A binder for this site on a bacterial putative pre-16S rRNA nuclease has to cover a mixed surface: hydrophobic side chains and exposed backbone along a set of strands, with charges of both signs around them. Burying the first two means either pairing with those charges or leaving them access to water.

Target sequence: MRILAIDYGRKKCGIAITDKENKVVIPYGIIKTSEIFEKLKEIINQKGIKKIVIGLPLSLSGKEVEITKDVYNFKEKIEKKFHLEVILFDERMTSKIFKEKNSDDLSAMVILENYLKFSKIQKSS

Starting design, a helical minibinder of 65 residues: PSAKEEVDELMEELRRIMPDEEQYDFVLRGIERMGRKYLKENGGDEEKAYEDLVVAVKAVIEDHQ

Modelled complex:
Amino acid sequence: MRILAIDYGRKKCGIAITDKENKVVIPYGIIKTSEIFEKLKEIINQKGIKKIVIGLPLSLSGKEVEITKDVYNFKEKIEKKFHLEVILFDERMTSKIFKEKNSDDLSAMVILENYLKFSKIQKSS
Amino acid sequence: PSAKEEVDELMEELRRIMPDEEQYDFVLRGIERMGRKYLKENGGDEEKAYEDLVVAVKAVIEDHQ
């Protein structure tokens, strides 16, 4: 059962997905935020998505920023519409080092890779 | 055909099924990132990295069919 990661933005969302064994993170695409629920419905059904991971946008000091509320609301809407587990994943430790102006389109892959790494340590180590 | 030639053919197929430039660029950058990761994991062995990349690009194409 596959996992999908979302790099949420007010205009566009970046999407990455695991392979069927949840071992490899592959790029999926960009979805306009205005279309995200319609497109997620299709992807969830067609790809067998059982879990969604969303990057949690916080300042480097851990304070909520303006878009943080939008992410919380987005999580609630996904849970209500699709009845899926939704994980908010804190990206502060990696985003400072890799946050260049031109690297935003890879954030969904990084989110999902880091999530898989932390989940693996918690479960099987 | 070599793994490199197979990746080239697969990337051409991907471009045909993803005519939107922004979508193709997003996916291309992700594939390039995977390629750099595979090269490092294989100790600089390009042929093995391309073999891994064939599998990855096929998965991307399948997800957009």

All structures and binding effects here come from computation, not experiment. Mutations are always in the binder, and each design is built on and compared with the incumbent, the best design so far.

Design 1 combines p.Phe26Tyr and p.Asp63Ile. Phe26, on the binder's second helix, lies against target Gly14, Gly29 and Ile30; Asp63, on its third, forms salt bridges with target Arg2 and Lys47. Predicted affinity rises, and both mutations are kept. Tyr26 stays on Gly29 and Ile30, while Ile63 adds target Ile17 and Ile26 and retains a backbone hydrogen bond to Lys47. Nonpolar burial may outweigh the lost salt bridges, though neither mutation is isolated.

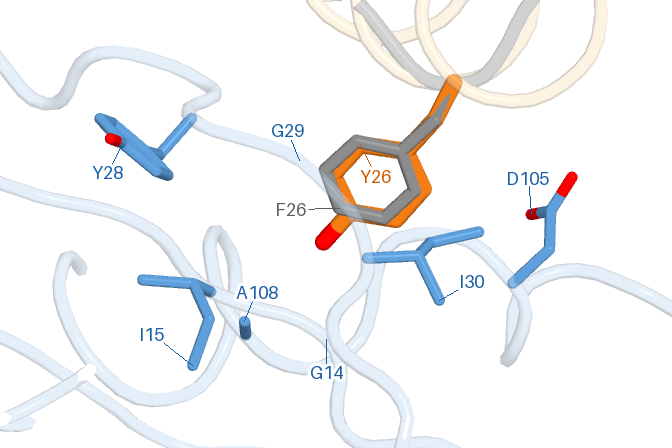
p.Phe26Tyr near target Gly14, Gly29 and Ile30, with the old side chain gray, the new one orange and target residues blue. Throughout, dashed lines are the polar contacts of just the one model drawn; the text counts only contacts that most of the models share.

Design 2 makes p.Met34Val, p.Val60Met and p.Ile63Asp, at residues touching target Met109, Ile26 and Pro27, and the Ile17 patch, respectively. It is predicted to bind worse. Met60 keeps its predecessor's partners, but Val34 hardly reaches the target and Asp63 trades hydrophobic contacts for a salt bridge to Arg2. Reduced burial is a plausible cause.

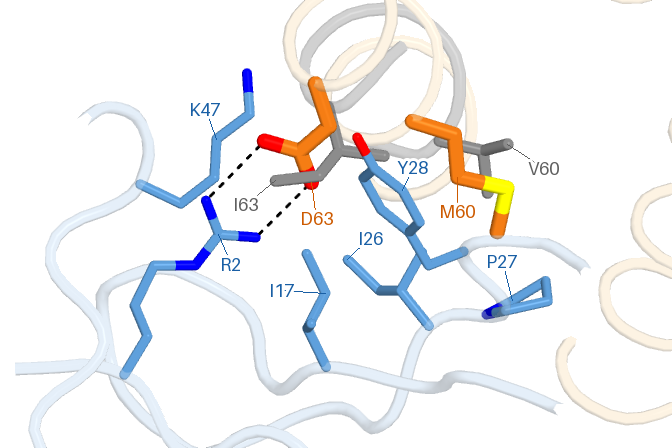
p.Ile63Asp and p.Val60Met beside target Arg2, Ile17, Ile26 and Pro27.

In design 3, p.Arg29Ile replaces the partner of target Asp105 and Leu106, and p.Val60Lys the valine on target Ile26 and Pro27. Predicted affinity falls sharply. No reliable pose emerges, so the reason is conjecture: a salt bridge is removed while a charge is placed against nonpolar surface.

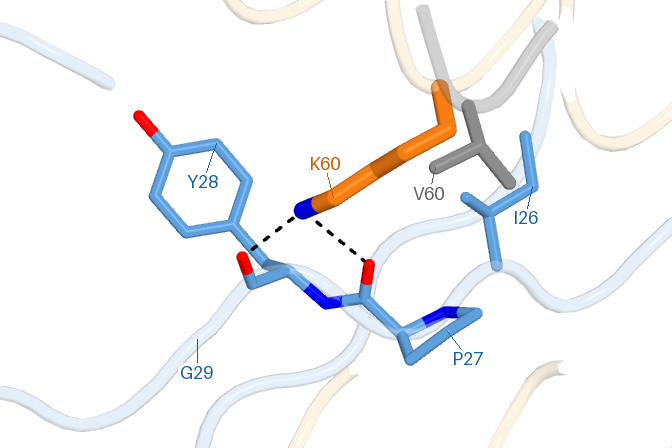
p.Val60Lys by target Ile26 and Pro27.

Design 4 carries p.Arg29Ala, p.Gly30Gln and p.His64Lys. Arg29 pairs with target Asp105, Gly30 grazes target Pro27, Leu106 and Met109, and His64 hydrogen-bonds to the backbone of target Tyr28. The predicted effect is negative. Lys64 preserves that bond and Gln30 rests on Pro27 and Met109, but Ala29 holds nothing, which points to the missing salt bridge.

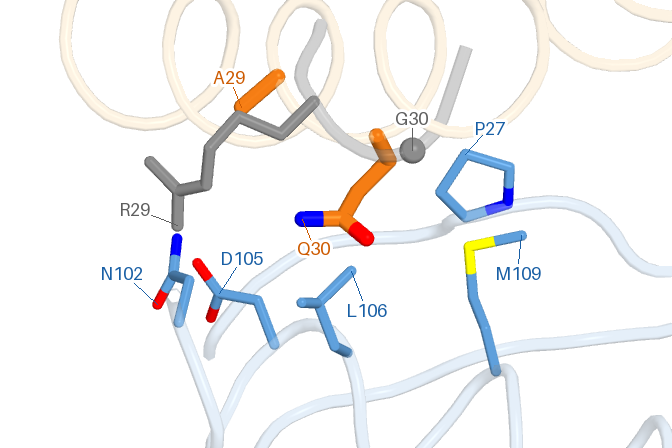
p.Gly30Gln and p.Arg29Ala near target Pro27, Asp105 and Met109.

Design 5 brings p.Arg29Thr, p.Met34Phe and p.Glu62Ala, changing the residues that meet target Asp105, Met109 and, faintly, Lys47. It is predicted to bind much worse. Phe34 covers target Val25 and Met109, while Thr29 and Ala62 make no lasting contact. Losing Arg29 is again a suspect, although the bulky ring could contribute.

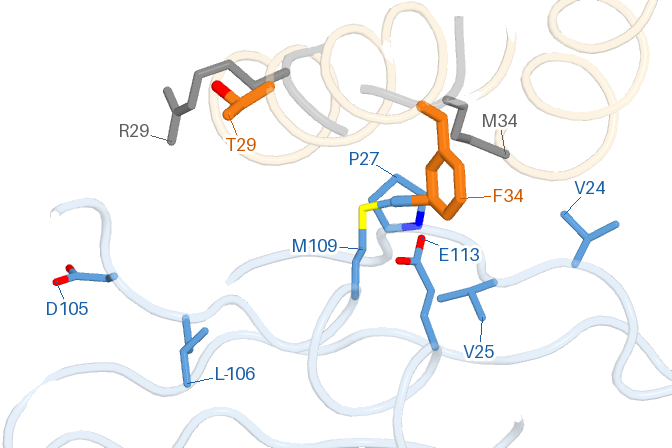
p.Met34Phe and p.Arg29Thr near target Val25, Asp105 and Met109.

Design 6 introduces p.Tyr26Arg, p.Gly30Ala and p.Ile31Ala. Tyr26 covers target Gly29 and Ile30, and the other two brush target Pro27. The predicted effect is strongly negative. The binder finds no dependable pose, perhaps because a flexible, charged arginine is a poor substitute for a flat ring on this strand.

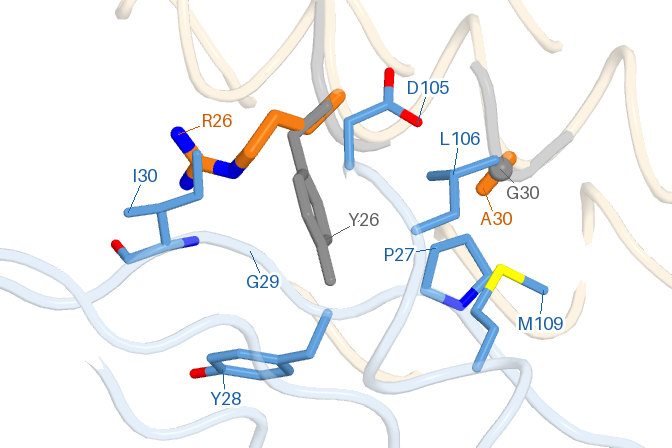
p.Tyr26Arg and p.Gly30Ala, laid onto the earlier design's pose, near target Pro27, Gly29 and Ile30.

Design 7 takes p.Tyr26Phe, p.Ile31Val and p.Met34Val, at the ring on target Gly29 and Ile30, a faint contact with target Pro27, and the contact with target Met109. Predicted affinity is essentially unchanged, so the incumbent stays. Phe26 additionally reaches target Gly14, Tyr28 and Asp105, and both valines only skim the surface. Gains and losses may cancel, or all may be small.

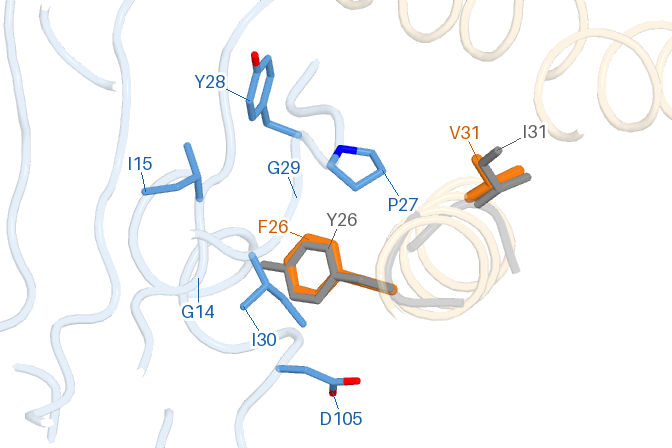
p.Tyr26Phe and p.Ile31Val by target Gly14, Pro27, Gly29 and Ile30.

Design 8 has p.Gln23Asp, p.Lys40Asn and p.Glu62Asp. Gln23 hydrogen-bonds to the backbone of target Ile30, Lys40 has no stable partner, and Glu62 grazes target Lys47. Predicted affinity falls. Asp62 gains a salt bridge to target Arg2, but Asp23 loses contact, probably because it is shorter and cannot donate a side-chain hydrogen bond.

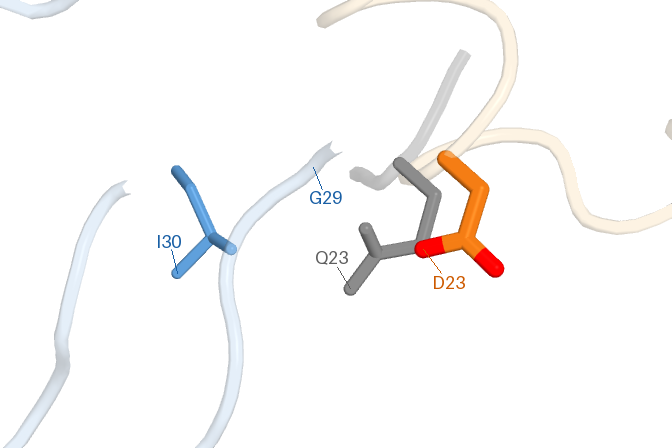
p.Gln23Asp beside target Gly29 and Ile30.

Design 9 pairs p.Ile63Glu, at the residue covering target Ile17, Ile26 and Tyr28, with p.His64Phe, at the one bonded to Tyr28's backbone. This design is predicted to bind worse. Glu63 bridges target Arg2 and Lys47 but leaves Tyr28, and Phe64 touches Tyr28 without the hydrogen bond. Binder Gln23 also shifts from target Ile30 to Tyr28, so disrupted backbone bonding may be the cost.

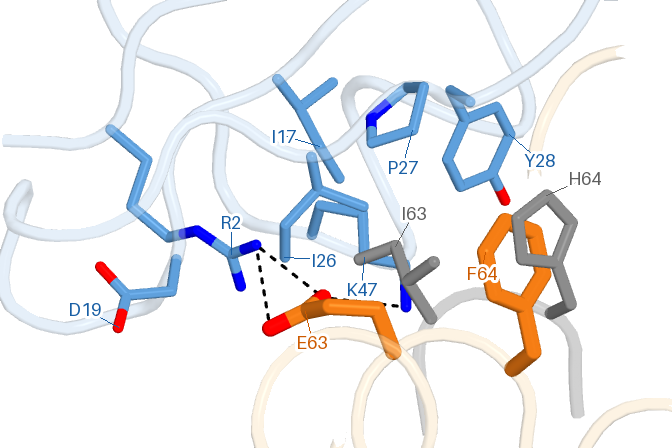
p.Ile63Glu and p.His64Phe near target Arg2, Tyr28 and Lys47.

Design 10 applies p.Tyr26Phe to the ring on target Gly29 and Ile30, and p.His64Gln to the residue that rests on and bonds to target Tyr28. The predicted effect is positive, making this the incumbent. Phe26 regains target Gly14, and Gln64 keeps the backbone bond without the packing. The amide may suit that bond better, but the contacts offer no clear explanation.

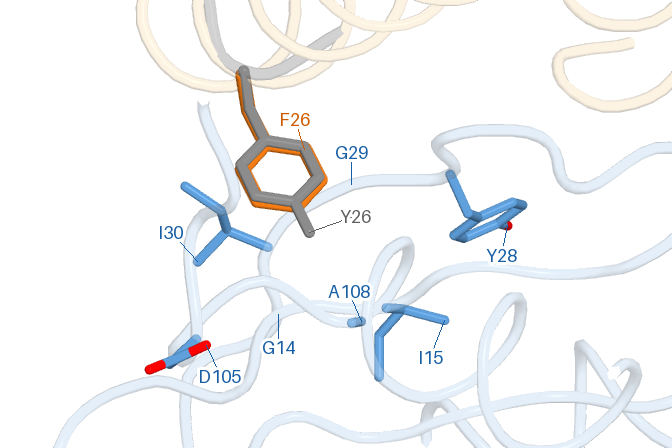
p.Tyr26Phe over target Gly14, Gly29 and Ile30.

Design 11 comprises p.Pro1Met, p.Phe26Tyr and p.Ala49Gly. Only Phe26 touches the target, at Gly14, Gly29 and Ile30. The result is predicted to bind better, and all three carry forward. Tyr26 hydrogen-bonds to the backbone of target Ile15 and extends to Tyr28 and Leu106; Met1 and Gly49 make no contact. The hydroxyl may help, but the opposite swap also accompanied a gain, so neither ring is clearly preferred.

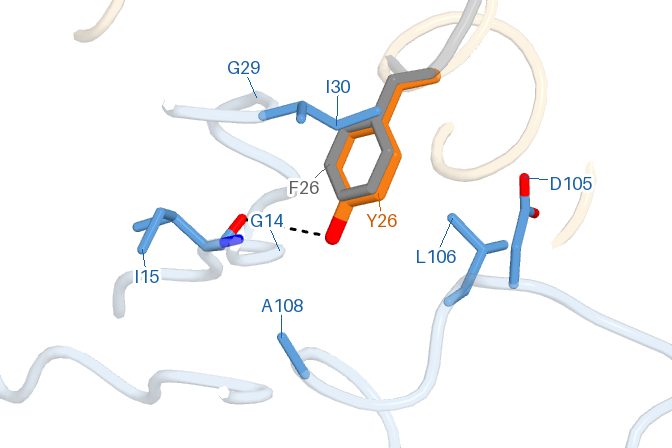
p.Phe26Tyr near target Ile15, Gly29, Ile30 and Leu106.

Design 12 makes p.Asp25Ala and p.Gly35Ala, both out of contact, and p.Val60Ala, where valine sits on target Ile26 and Pro27. Predicted affinity rises, giving a new incumbent. Ala60 barely meets Ile26, while binder Val27 gains target Tyr28 and binder Glu62 gains target Arg2. Binder Tyr26 loses its Ile15 bond, and binder Glu22 its salt bridge to target Lys12. A smaller residue 60 may let the helices reseat, or the other alanines may stabilize the second helix.

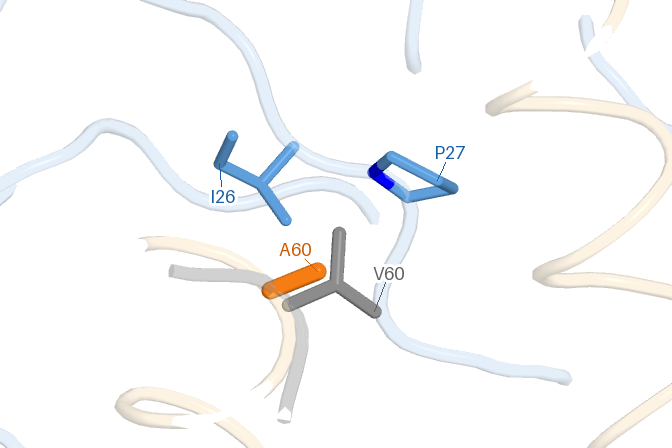
p.Val60Ala beside target Ile26 and Pro27.

In design 13, p.Tyr38Phe alters a glancing contact with target Val24, and p.Ile63Asp the residue on target Ile17, Ile26 and Tyr28. The predicted effect is neutral, and neither is adopted. Phe38 remains peripheral; Asp63 leaves both isoleucines but pairs with target Arg2, and binder Glu22 recovers target Lys12. These salt bridges may offset the lost packing.

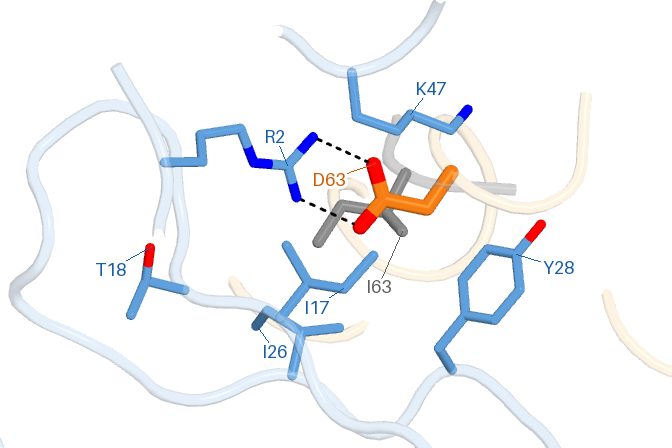
p.Ile63Asp among target Arg2, Ile17, Ile26 and Tyr28.

Design 14 joins p.Glu12Ala and p.Glu32Arg, at residues with no steady partner, to p.Ile63Asp on the target's Ile17 patch. It is predicted to bind worse. Asp63 again leaves the isoleucines for target Arg2, and this time binder Glu62 loses Arg2, suggesting that the two acids compete.

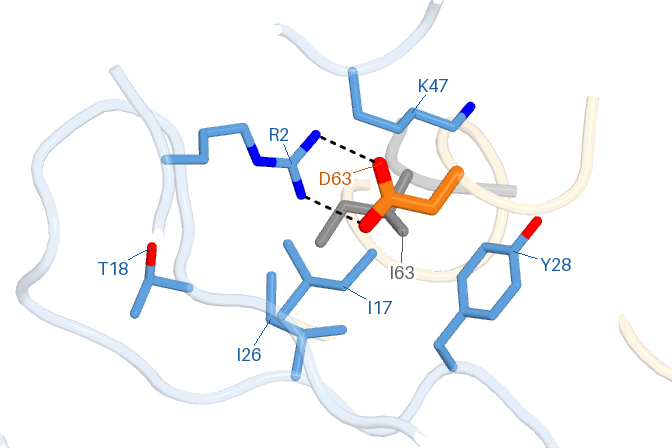
p.Ile63Asp near target Arg2, Ile17 and Lys47.

Design 15 contains p.Ala60Ser, p.Glu62Gln and p.Ile63Thr. Ala60 grazes target Ile26, Glu62 bridges target Arg2 and Lys20, and Ile63 covers target Ile17, Ile26 and Tyr28. Predicted affinity falls. Ser60 stays marginal, Gln62 disengages, and Thr63 hydrogen-bonds to Arg2 but gives up Ile26. Losing both charge pairing and nonpolar cover is the likely reason.

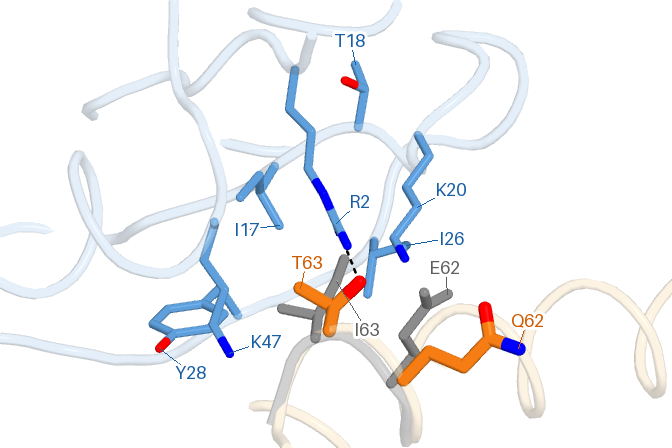
p.Ile63Thr and p.Glu62Gln near target Arg2, Ile17, Lys20 and Ile26.

Design 16 groups p.Gln23Asn, p.Ile63Glu and p.Gln65Arg, at residues that bond to target Ile30, cover the Ile17 patch and brush target Lys47. The predicted effect is heavily negative. Asn23 keeps its bond, Glu63 keeps the packing and adds salt bridges to target Arg2 and Lys47, and Arg65 touches nothing steadily. Burying a carboxylate may be costly, and binder Arg29 loses target Asp105, but the size of the drop is not well explained.

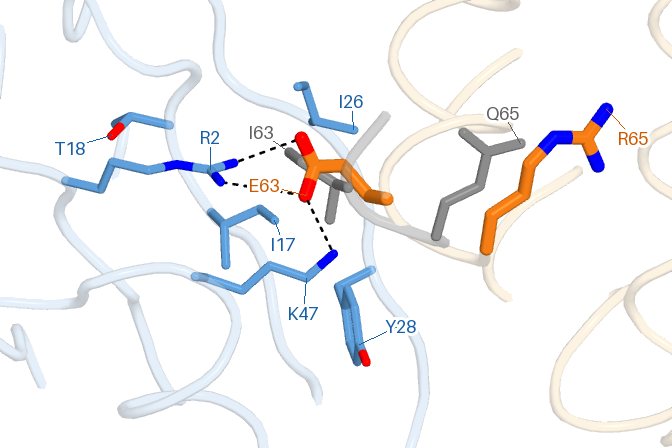
p.Ile63Glu among target Arg2, Ile17, Ile26 and Lys47.

Design 17 uses p.Glu32Arg, away from the target, and p.Ile63Asp, on target Ile17, Ile26 and Tyr28. The predicted effect is negative. Asp63 takes target Arg2, binder Glu62 loses it, and Arg32 finds no partner. This echoes design 14, so the mutation at position 12 is not needed for a loss.

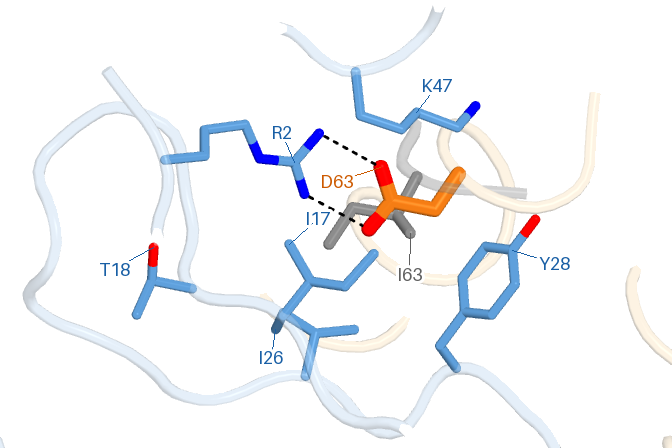
p.Ile63Asp beside target Arg2, Ile26 and Tyr28.

Design 18 couples p.Ala60Val, where alanine skims target Ile26, with p.Ile63Asp on the adjoining hydrophobic patch. The combination is predicted to bind worse. Val60 recovers Ile26 and Pro27, and Asp63 bridges target Arg2 and Lys47, but binder Val27 loses target Pro27 and Tyr28. The larger residue 60 may hold the second helix away.

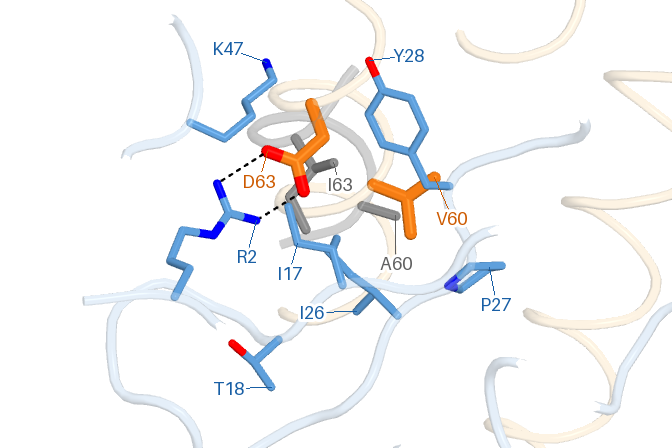
p.Ile63Asp and p.Ala60Val near target Arg2, Ile26, Pro27 and Lys47.

The best overall is design 12, which accumulates the mutations of designs 1, 10, 11 and 12. It has a confidently modelled interface and is predicted to bind far better than the start.

Final sequence: MSAKEEVDELMEELRRIMPDEEQYAYVLRGIERMARKYLKENGGDEEKGYEDLVVAVKAAIEIQQ

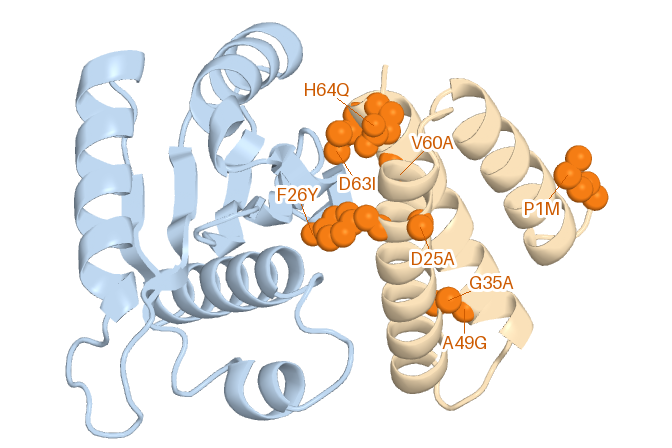
The final complex, target pale blue and binder pale orange, with side chains that differ from the start as orange spheres.

Since no mutation is made alone, the preferences for this target are inferences. On the binder's second helix, the predictions favor an aromatic ring at 26 over target Gly29 and Ile30, glutamine at 23 for the Ile30 backbone, and arginine at 29 for target Asp105. Binder Val27 and Met34 supply nonpolar cover, while binder Arg33 and Lys37 pair with target Glu113, though of these four only position 34 is varied.

On the third helix, they favor isoleucine at 63 against target Ile17, Ile26 and Tyr28, glutamate at 62 for target Arg2 and Lys20, a small alanine at 60, and glutamine at 64 for the Tyr28 backbone. They argue against removing binder Arg29, placing positive charge at 26 or 60, and shortening residue 23. An acid at 63 is tempting beside target Arg2, but designs that reintroduce one at best match the incumbent in predicted affinity.